# Side-chain preferences of a nanobody against a Roseomonas mucosa protein

The target was an integrase DNA-binding domain-containing protein from Roseomonas mucosa, possibly a single domain of it: MKVRALLAKGEAKRTSDGGNLYLVVTGPETGNWALRYMREGKAREMGLGAAVLDGRGAGLTLAEARDEAARLVRILRDGGDPLAVWIGME

The starting binder was a nanobody (VHH): QVQLVETGGGLVQAGGSLRLSCATSGFDLNYVFPGWYRQAPGKERELVASIFINGKTKYADSVKGRFTISRDNAKNTISLEMNSLKPDDTAVYYCNINDVYNYAISNWGQGTQVTVSS

Predicted starting complex, target first:
């Protein structure tokens, strides 16, 4: 995934990282990471946080977003609810 | 109907402090990942501070140690405390709030101007 180019272009669109992780660009230099998954026979989506290019920034880098997505997908595979875990309710 | 209103900007001398507030409506603050952005003339909008759903905060290196983001769920406000201000902090500051359900739409207020004189 070419995160720098997608954010610089600033087209409002959703771009897959090849799995459950998506970059959702909302404008120039502005985007959010999202997880897309199936639970209980339904497609679900959830936002994870703002995207940044550099670990010195105030959001999630691609590497950090991939780590969170992998953790949440493992929860899903174990029969859990990624949203409940992500918000700290379970 | 989602609304964001930024307040607390102003003119301050270098080394001074300001506290910005973001009044919110139409959000459940338990499900949000709010942030403060800034944009100086001729520059790109920059994320300077954010709160993740788990309560952890992150800061851009340029403001780390000087800025503190916080939220008050009872008052429906997100705040940015800014200390040791520098002329390079001069910008319009915007609160932006996305949540686990509504993360594909840009929700920007009018912003609040911060001007730091040398």
């Amino acid at each position: 995934m070419k995160v720098r180019a997608l954010l610089a272009k600033g087209e409002a669109k959703r771009t897959s990282d090849g799995g459950n992780l998506y970059l959702v660009v909302t404008g120039p230099e502005t985007g959010n990471w999202a997880l897309r998954y199936m639970r209980e026979g339904k497609a679900r989506e959830m936002g994870l946080g703002a995207a940044v290019l550099d670990g010195r920034g105030a959001g999630l880098t691609l590497a950090e977003a991939r780590d969170e997505a992998a953790r949440l997908v493992r929860i899903l595979r174990d029969g859990g609810d990624p949203l409940a875990v992500w918000i700290g309710m379970e | 109907q989602v609304q964001l209103v930024e307040t607390g900007g102003g003119l301050v001398q270098a080394g001074g402090s300001l506290r910005l507030s973001c009044a919110t409506s139409g959000f459940d603050l338990n499900y949000v990942f709010p942030g403060w952005y800034r944009q100086a003339p001729g520059k790109e909008r920059e994320l300077v501070a954010s709160i993740f759903i788990n309560g952890k905060t992150k800061y851009a290196d340029s403001v780390k140690g000087r800025f503190t983001i916080s939220r008050d769920n009872a008052k429906n406000t997100i705040s940015l405390e800014m200390n040791s201000l520098k002329p390079d902090d001069t910008a319009v500051y915007y609160c932006n709030i996305n949540d686990v359900y509504n993360y594909a739409i840009s929700n920007w207020g009018q912003g609040t101007q911060v001007t730091v004189s040398s």

The site centred on target strands bearing Asn32 and Glu45 to Gly49, flanked by a loop from Arg56 to Leu60 and a helix bearing Leu83, Trp86 and Ile87. All structures and effects on binding were computed predictions, not measurements. Each mutant was made from, and compared with, the best design so far, termed the template. Numbering is sequential along each chain, without an antibody scheme.

## CDR1 and CDR3 at the target's strands

The predicted outcome of F33Y was a large loss of binding. Binder Phe33, in CDR1, had rested against target Asn32, Gly47 and Gly49. Tyrosine exchanged Asn32 for Leu48, and binder Tyr103 lost its backbone hydrogen bond to Asn32. The added hydroxyl probably fitted poorly against this close-packed surface.

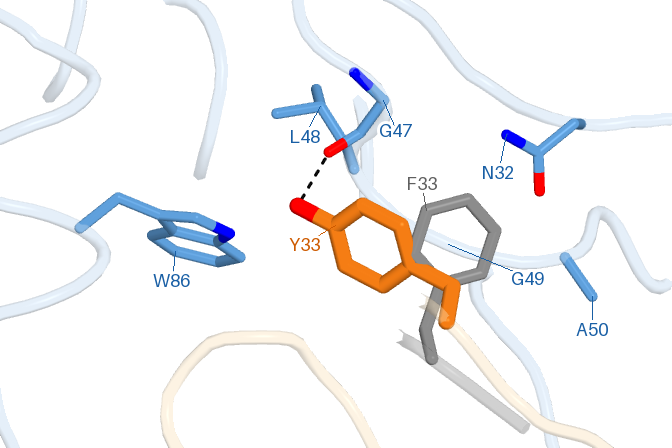
F33Y near target Asn32 and Gly47 to Gly49, with the old side chain gray, the new one orange and target residues blue. Only one of the repeated predictions is pictured each time, with dashes for its possible hydrogen bonds; the text goes by what most predictions agree on, which may be fewer bonds.

With Y103D, in CDR3, affinity was expected to fall. Binder Tyr103 had covered target Val24, Asn32, Ala34, Met46 and Gly47 and hydrogen-bonded to Asn32 and Glu45. Aspartate held no stable contact, and the binder shifted. A negative charge may have been unwelcome near target Glu45.

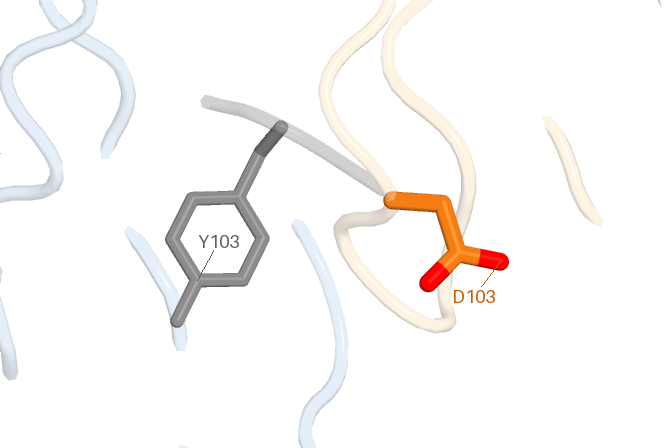
Y103D, with the old binder laid onto the new pose and no target residue close enough to draw.

The I105S mutant's predicted affinity stayed level with the template's. Isoleucine and serine alike only grazed target Thr26, suggesting that this CDR3 side chain contributed little.

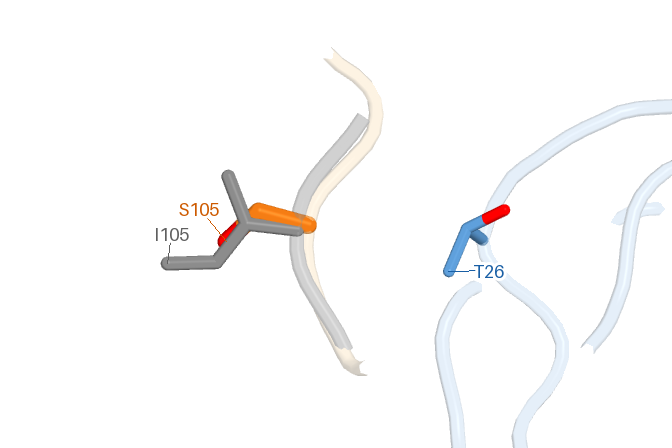
I105S beside target Thr26.

## CDR2 and the rim of the interface

S50G rendered the modelled binder far less adherent to the target. Binder Ser50, in CDR2, had hydrogen-bonded to the backbone of target Ala58, which glycine, lacking a hydroxyl, merely brushed. Contacts also rearranged elsewhere, with binder Phe33 leaving target Asn32 for Trp86. The serine probably helped to position the binder.

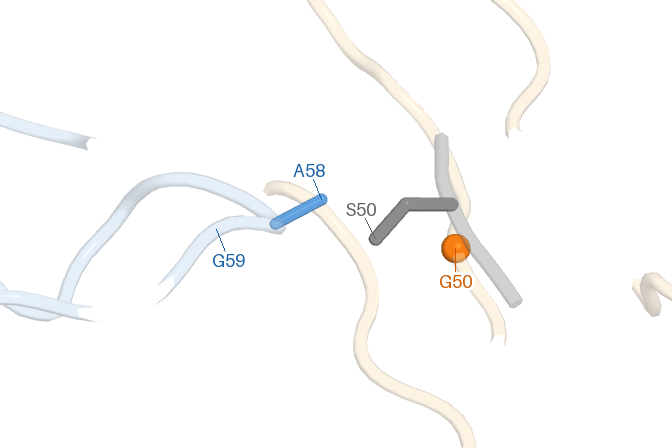
S50G beside target Ala58 and Gly59.

The Y31V mutant was predicted to bind about as well as the template. Valine preserved this CDR1 position's contact with target Ile87, so a small hydrophobic group apparently sufficed.

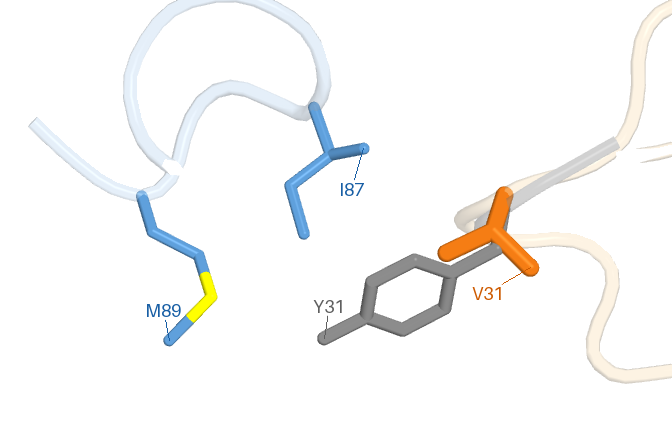
Y31V near target Ile87 and Met89.

I53A appeared to boost predicted binding, and this mutant became the template. Binder Ile53, in CDR2, had lain against target Trp86 and Ile87. Alanine retained only Ile87, while the neighbouring binder Phe52 gained contact with target Gly49. Less bulk beside the helix may have let the loop settle more comfortably.

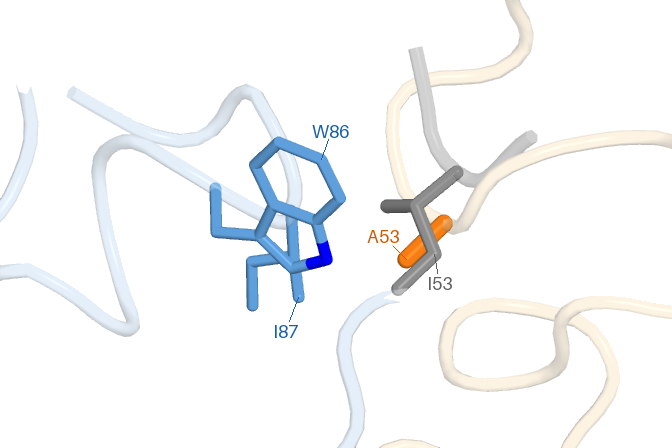
I53A beside target Trp86 and Ile87.

The computed outcome of N54V, also in CDR2, was a large loss. Both side chains only skimmed the target around Trp86 and Gly88, so direct contacts did not explain it. Binder Phe33 and Tyr103 both lost packing against target Asn32, perhaps because a branched residue altered the loop's shape and the binder's seating.

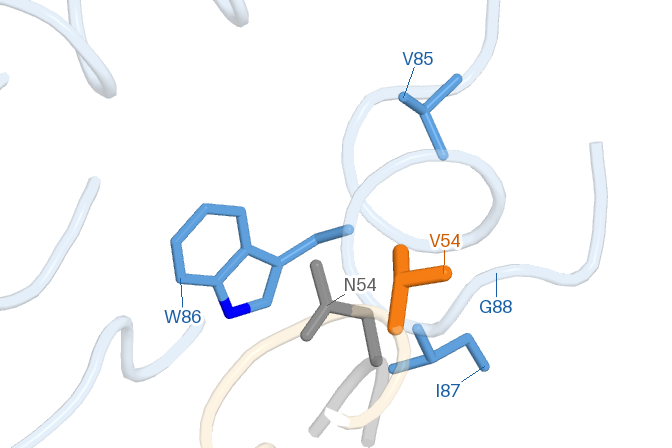
N54V near target Val85 to Gly88.

With I105L, affinity was expected to hold steady. Leucine, like isoleucine and serine, scarcely reached target Thr26, and binder Tyr103 stopped packing against target Asn32 at no evident cost. The template kept Ile105.

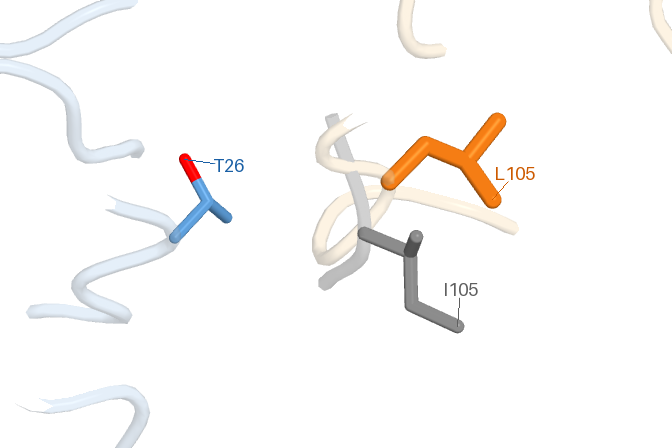
I105L beside target Thr26.

## CDR3 and CDR1 beside the target's helix

The V100I mutant's predicted affinity rose above the template's, and the mutation was carried forward alongside I53A. This CDR3 residue kept its backbone-to-backbone hydrogen bond with target Gly47 but lost its packing against Leu83, while binder Tyr103 lost packing against target Asn32. The contacts did not account for the gain, although a slightly larger aliphatic group may have filled the space better.

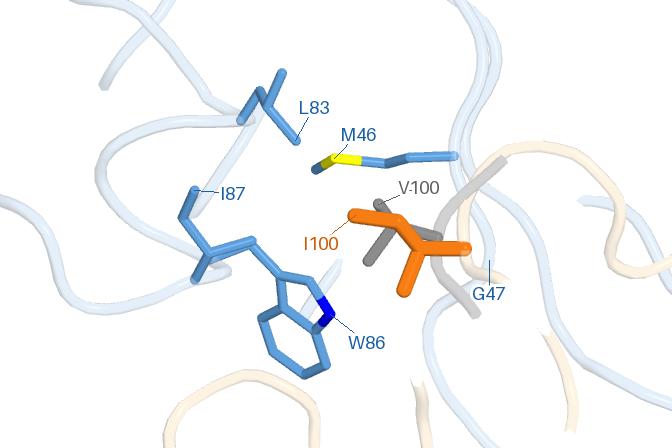
V100I among target Met46, Gly47, Leu83, Trp86 and Ile87.

I100Y made the modelled binder much less adherent. Tyrosine kept the backbone bond and added packing against target Gly47, Leu83, Trp86 and Ile87. However, binder Ala53 exchanged Ile87 for Trp86, and framework Trp108 left target Thr30. The ring was probably too large to fit without displacing other parts of the interface.

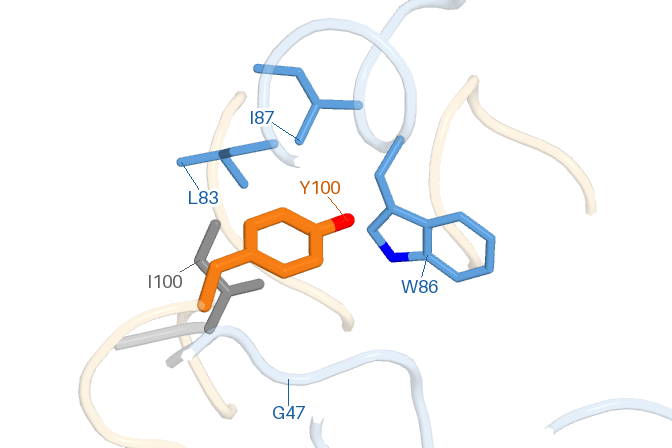
I100Y among target Gly47, Leu83, Trp86 and Ile87.

The Y31W mutant was predicted to bind worse. Tryptophan still met target Ile87, but binder Ala53 lost that residue and binder Tyr101 lost target Leu83. New contacts at target Asn32 and Thr26 evidently did not compensate. Since valine had been tolerated, the larger ring plausibly crowded the helix.

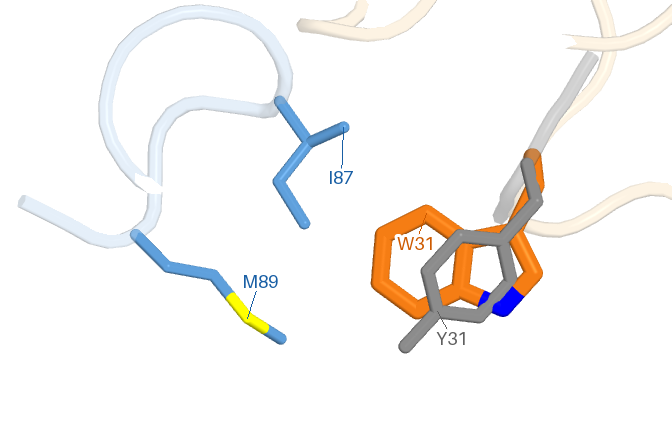
Y31W near target Ile87 and Met89.

Y101I appeared to compromise predicted binding severely. Binder Tyr101, in CDR3, had leaned on target Leu83, whereas isoleucine made only a glancing contact with Glu45. Binder Trp108 also lost target Thr30. The shorter side chain presumably could not reach the helix.

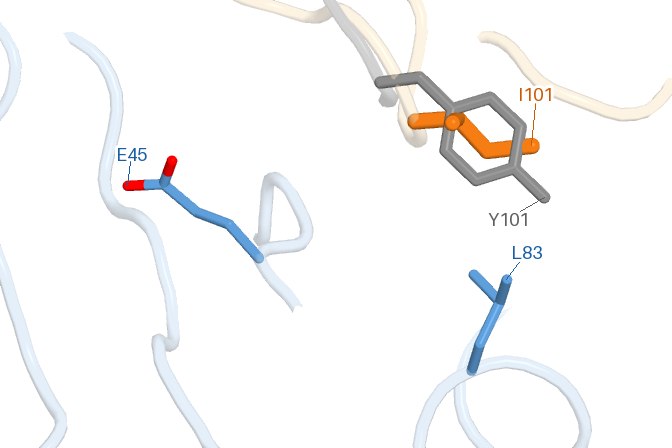
Y101I near target Glu45 and Leu83.

## The surface around target Gly47 and Gly49

The predicted outcome of F52V, in CDR2, was a large loss. Valine still touched target Gly49 and Leu60, as phenylalanine had, but its neighbours rearranged. Binder Ala53 left target Ile87 for Leu48, and binder Lys58 lost its hydrogen bond to the backbone of target Gly59. The broad ring may have been needed to maintain the spacing between the chains.

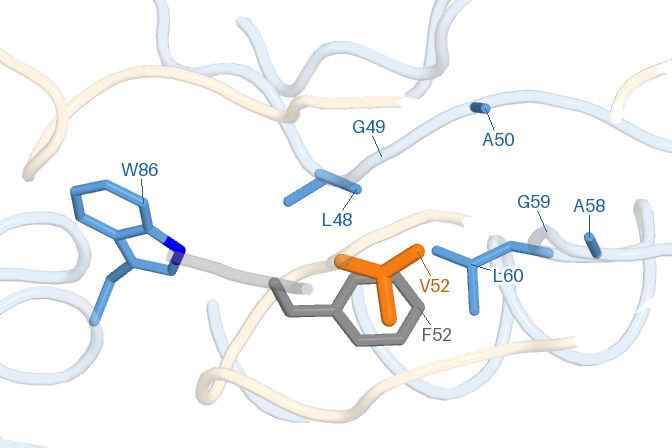
F52V near target Leu48, Gly49, Gly59 and Leu60.

With I100T, affinity was expected to fall sharply. The backbone bond to target Gly47 survived, and the only contact lost was that of binder Trp108 with target Thr30. Threonine is close to valine in shape, so its polarity was the likelier problem in these largely hydrophobic surroundings.

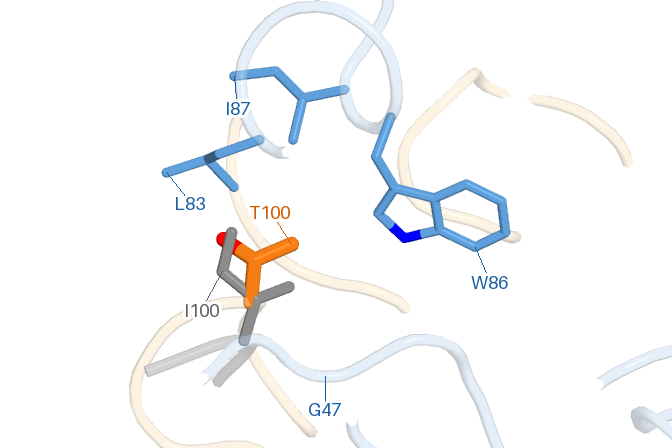
I100T among target Gly47, Leu83, Trp86 and Ile87.

The F33R mutant's predicted affinity sank far below the template's. Arginine gave up the packing against target Asn32, Gly47 and Gly49, instead hydrogen-bonding to the backbone of Leu48 and touching Leu60 in a different binding pose. Together with F33Y, this suggested that the glycine-rich surface preferred a flat, wholly nonpolar partner.

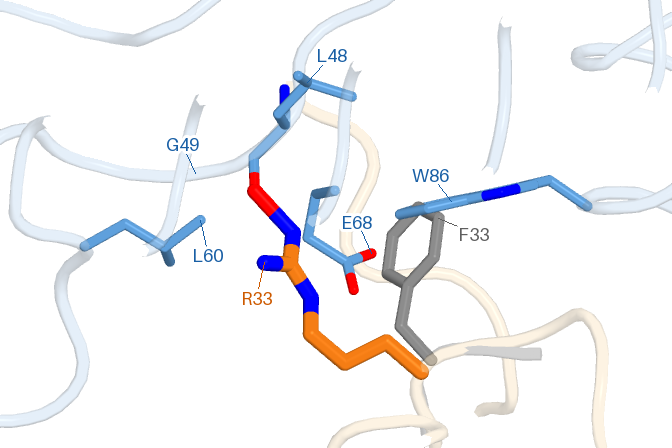
F33R near target Leu48, Gly49 and Leu60, with the old binder laid onto the new pose.

Y103P rendered the modelled binder more adherent, and the mutation was retained. Proline kept the backbone hydrogen bond to target Asn32 and packing against Glu45 and Gly47, but relinquished Val24, Ala34, Met46 and the hydrogen bond to Glu45. Binder Asn102 gained a hydrogen bond to target Arg14, and binder Asn98 and Phe52 added packing against target Asn32 and Gly59, respectively, while binder Tyr31 lost target Ile87. Unlike aspartate, proline may have held CDR3 in a suitable shape without introducing charge.

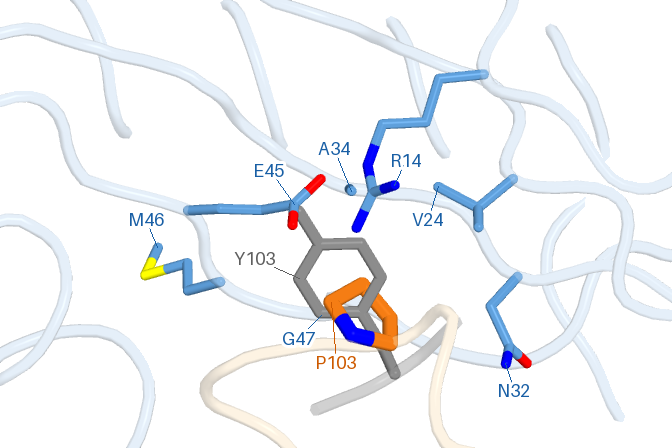
Y103P near target Arg14, Asn32, Glu45 and Gly47.

## What the target wants from a binder

The best design combined I53A, V100I and Y103P and was predicted, with a confidently modelled interface, to bind far better than the starting nanobody: QVQLVETGGGLVQAGGSLRLSCATSGFDLNYVFPGWYRQAPGKERELVASIFANGKTKYADSVKGRFTISRDNAKNTISLEMNSLKPDDTAVYYCNINDIYNPAISNWGQGTQVTVSS

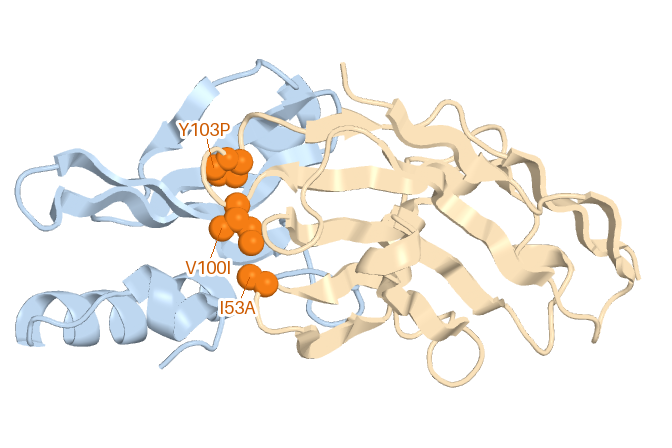
The whole final complex, with the target pale blue, the binder pale orange and the side chains that differ from the start as orange spheres.

The predictions favored phenylalanines at binder positions 33 and 52 over the target's glycine-rich surface, Ser50 bonded to the backbone of target Ala58, and Tyr101 reaching target Leu83. Beside the helix, they favored a small residue at binder position 53, asparagine over valine at 54 and a medium-sized aliphatic residue at 100. Proline was preferred at 103. Backbone hydrogen bonds from positions 100 and 103 to target Gly47 and Asn32 remained in the best design, as did the salt bridge between binder Lys58, which was never mutated, and target Glu64.

Binder position 105 tolerated both substitutions, and 31 accepted valine. The predictions argued against polar groups at 33 and 100, a negative charge at 103, oversized rings at 31 and 100, and smaller side chains at 50, 52 and 101. Overall, they favored a good fit over a greater number of contacts.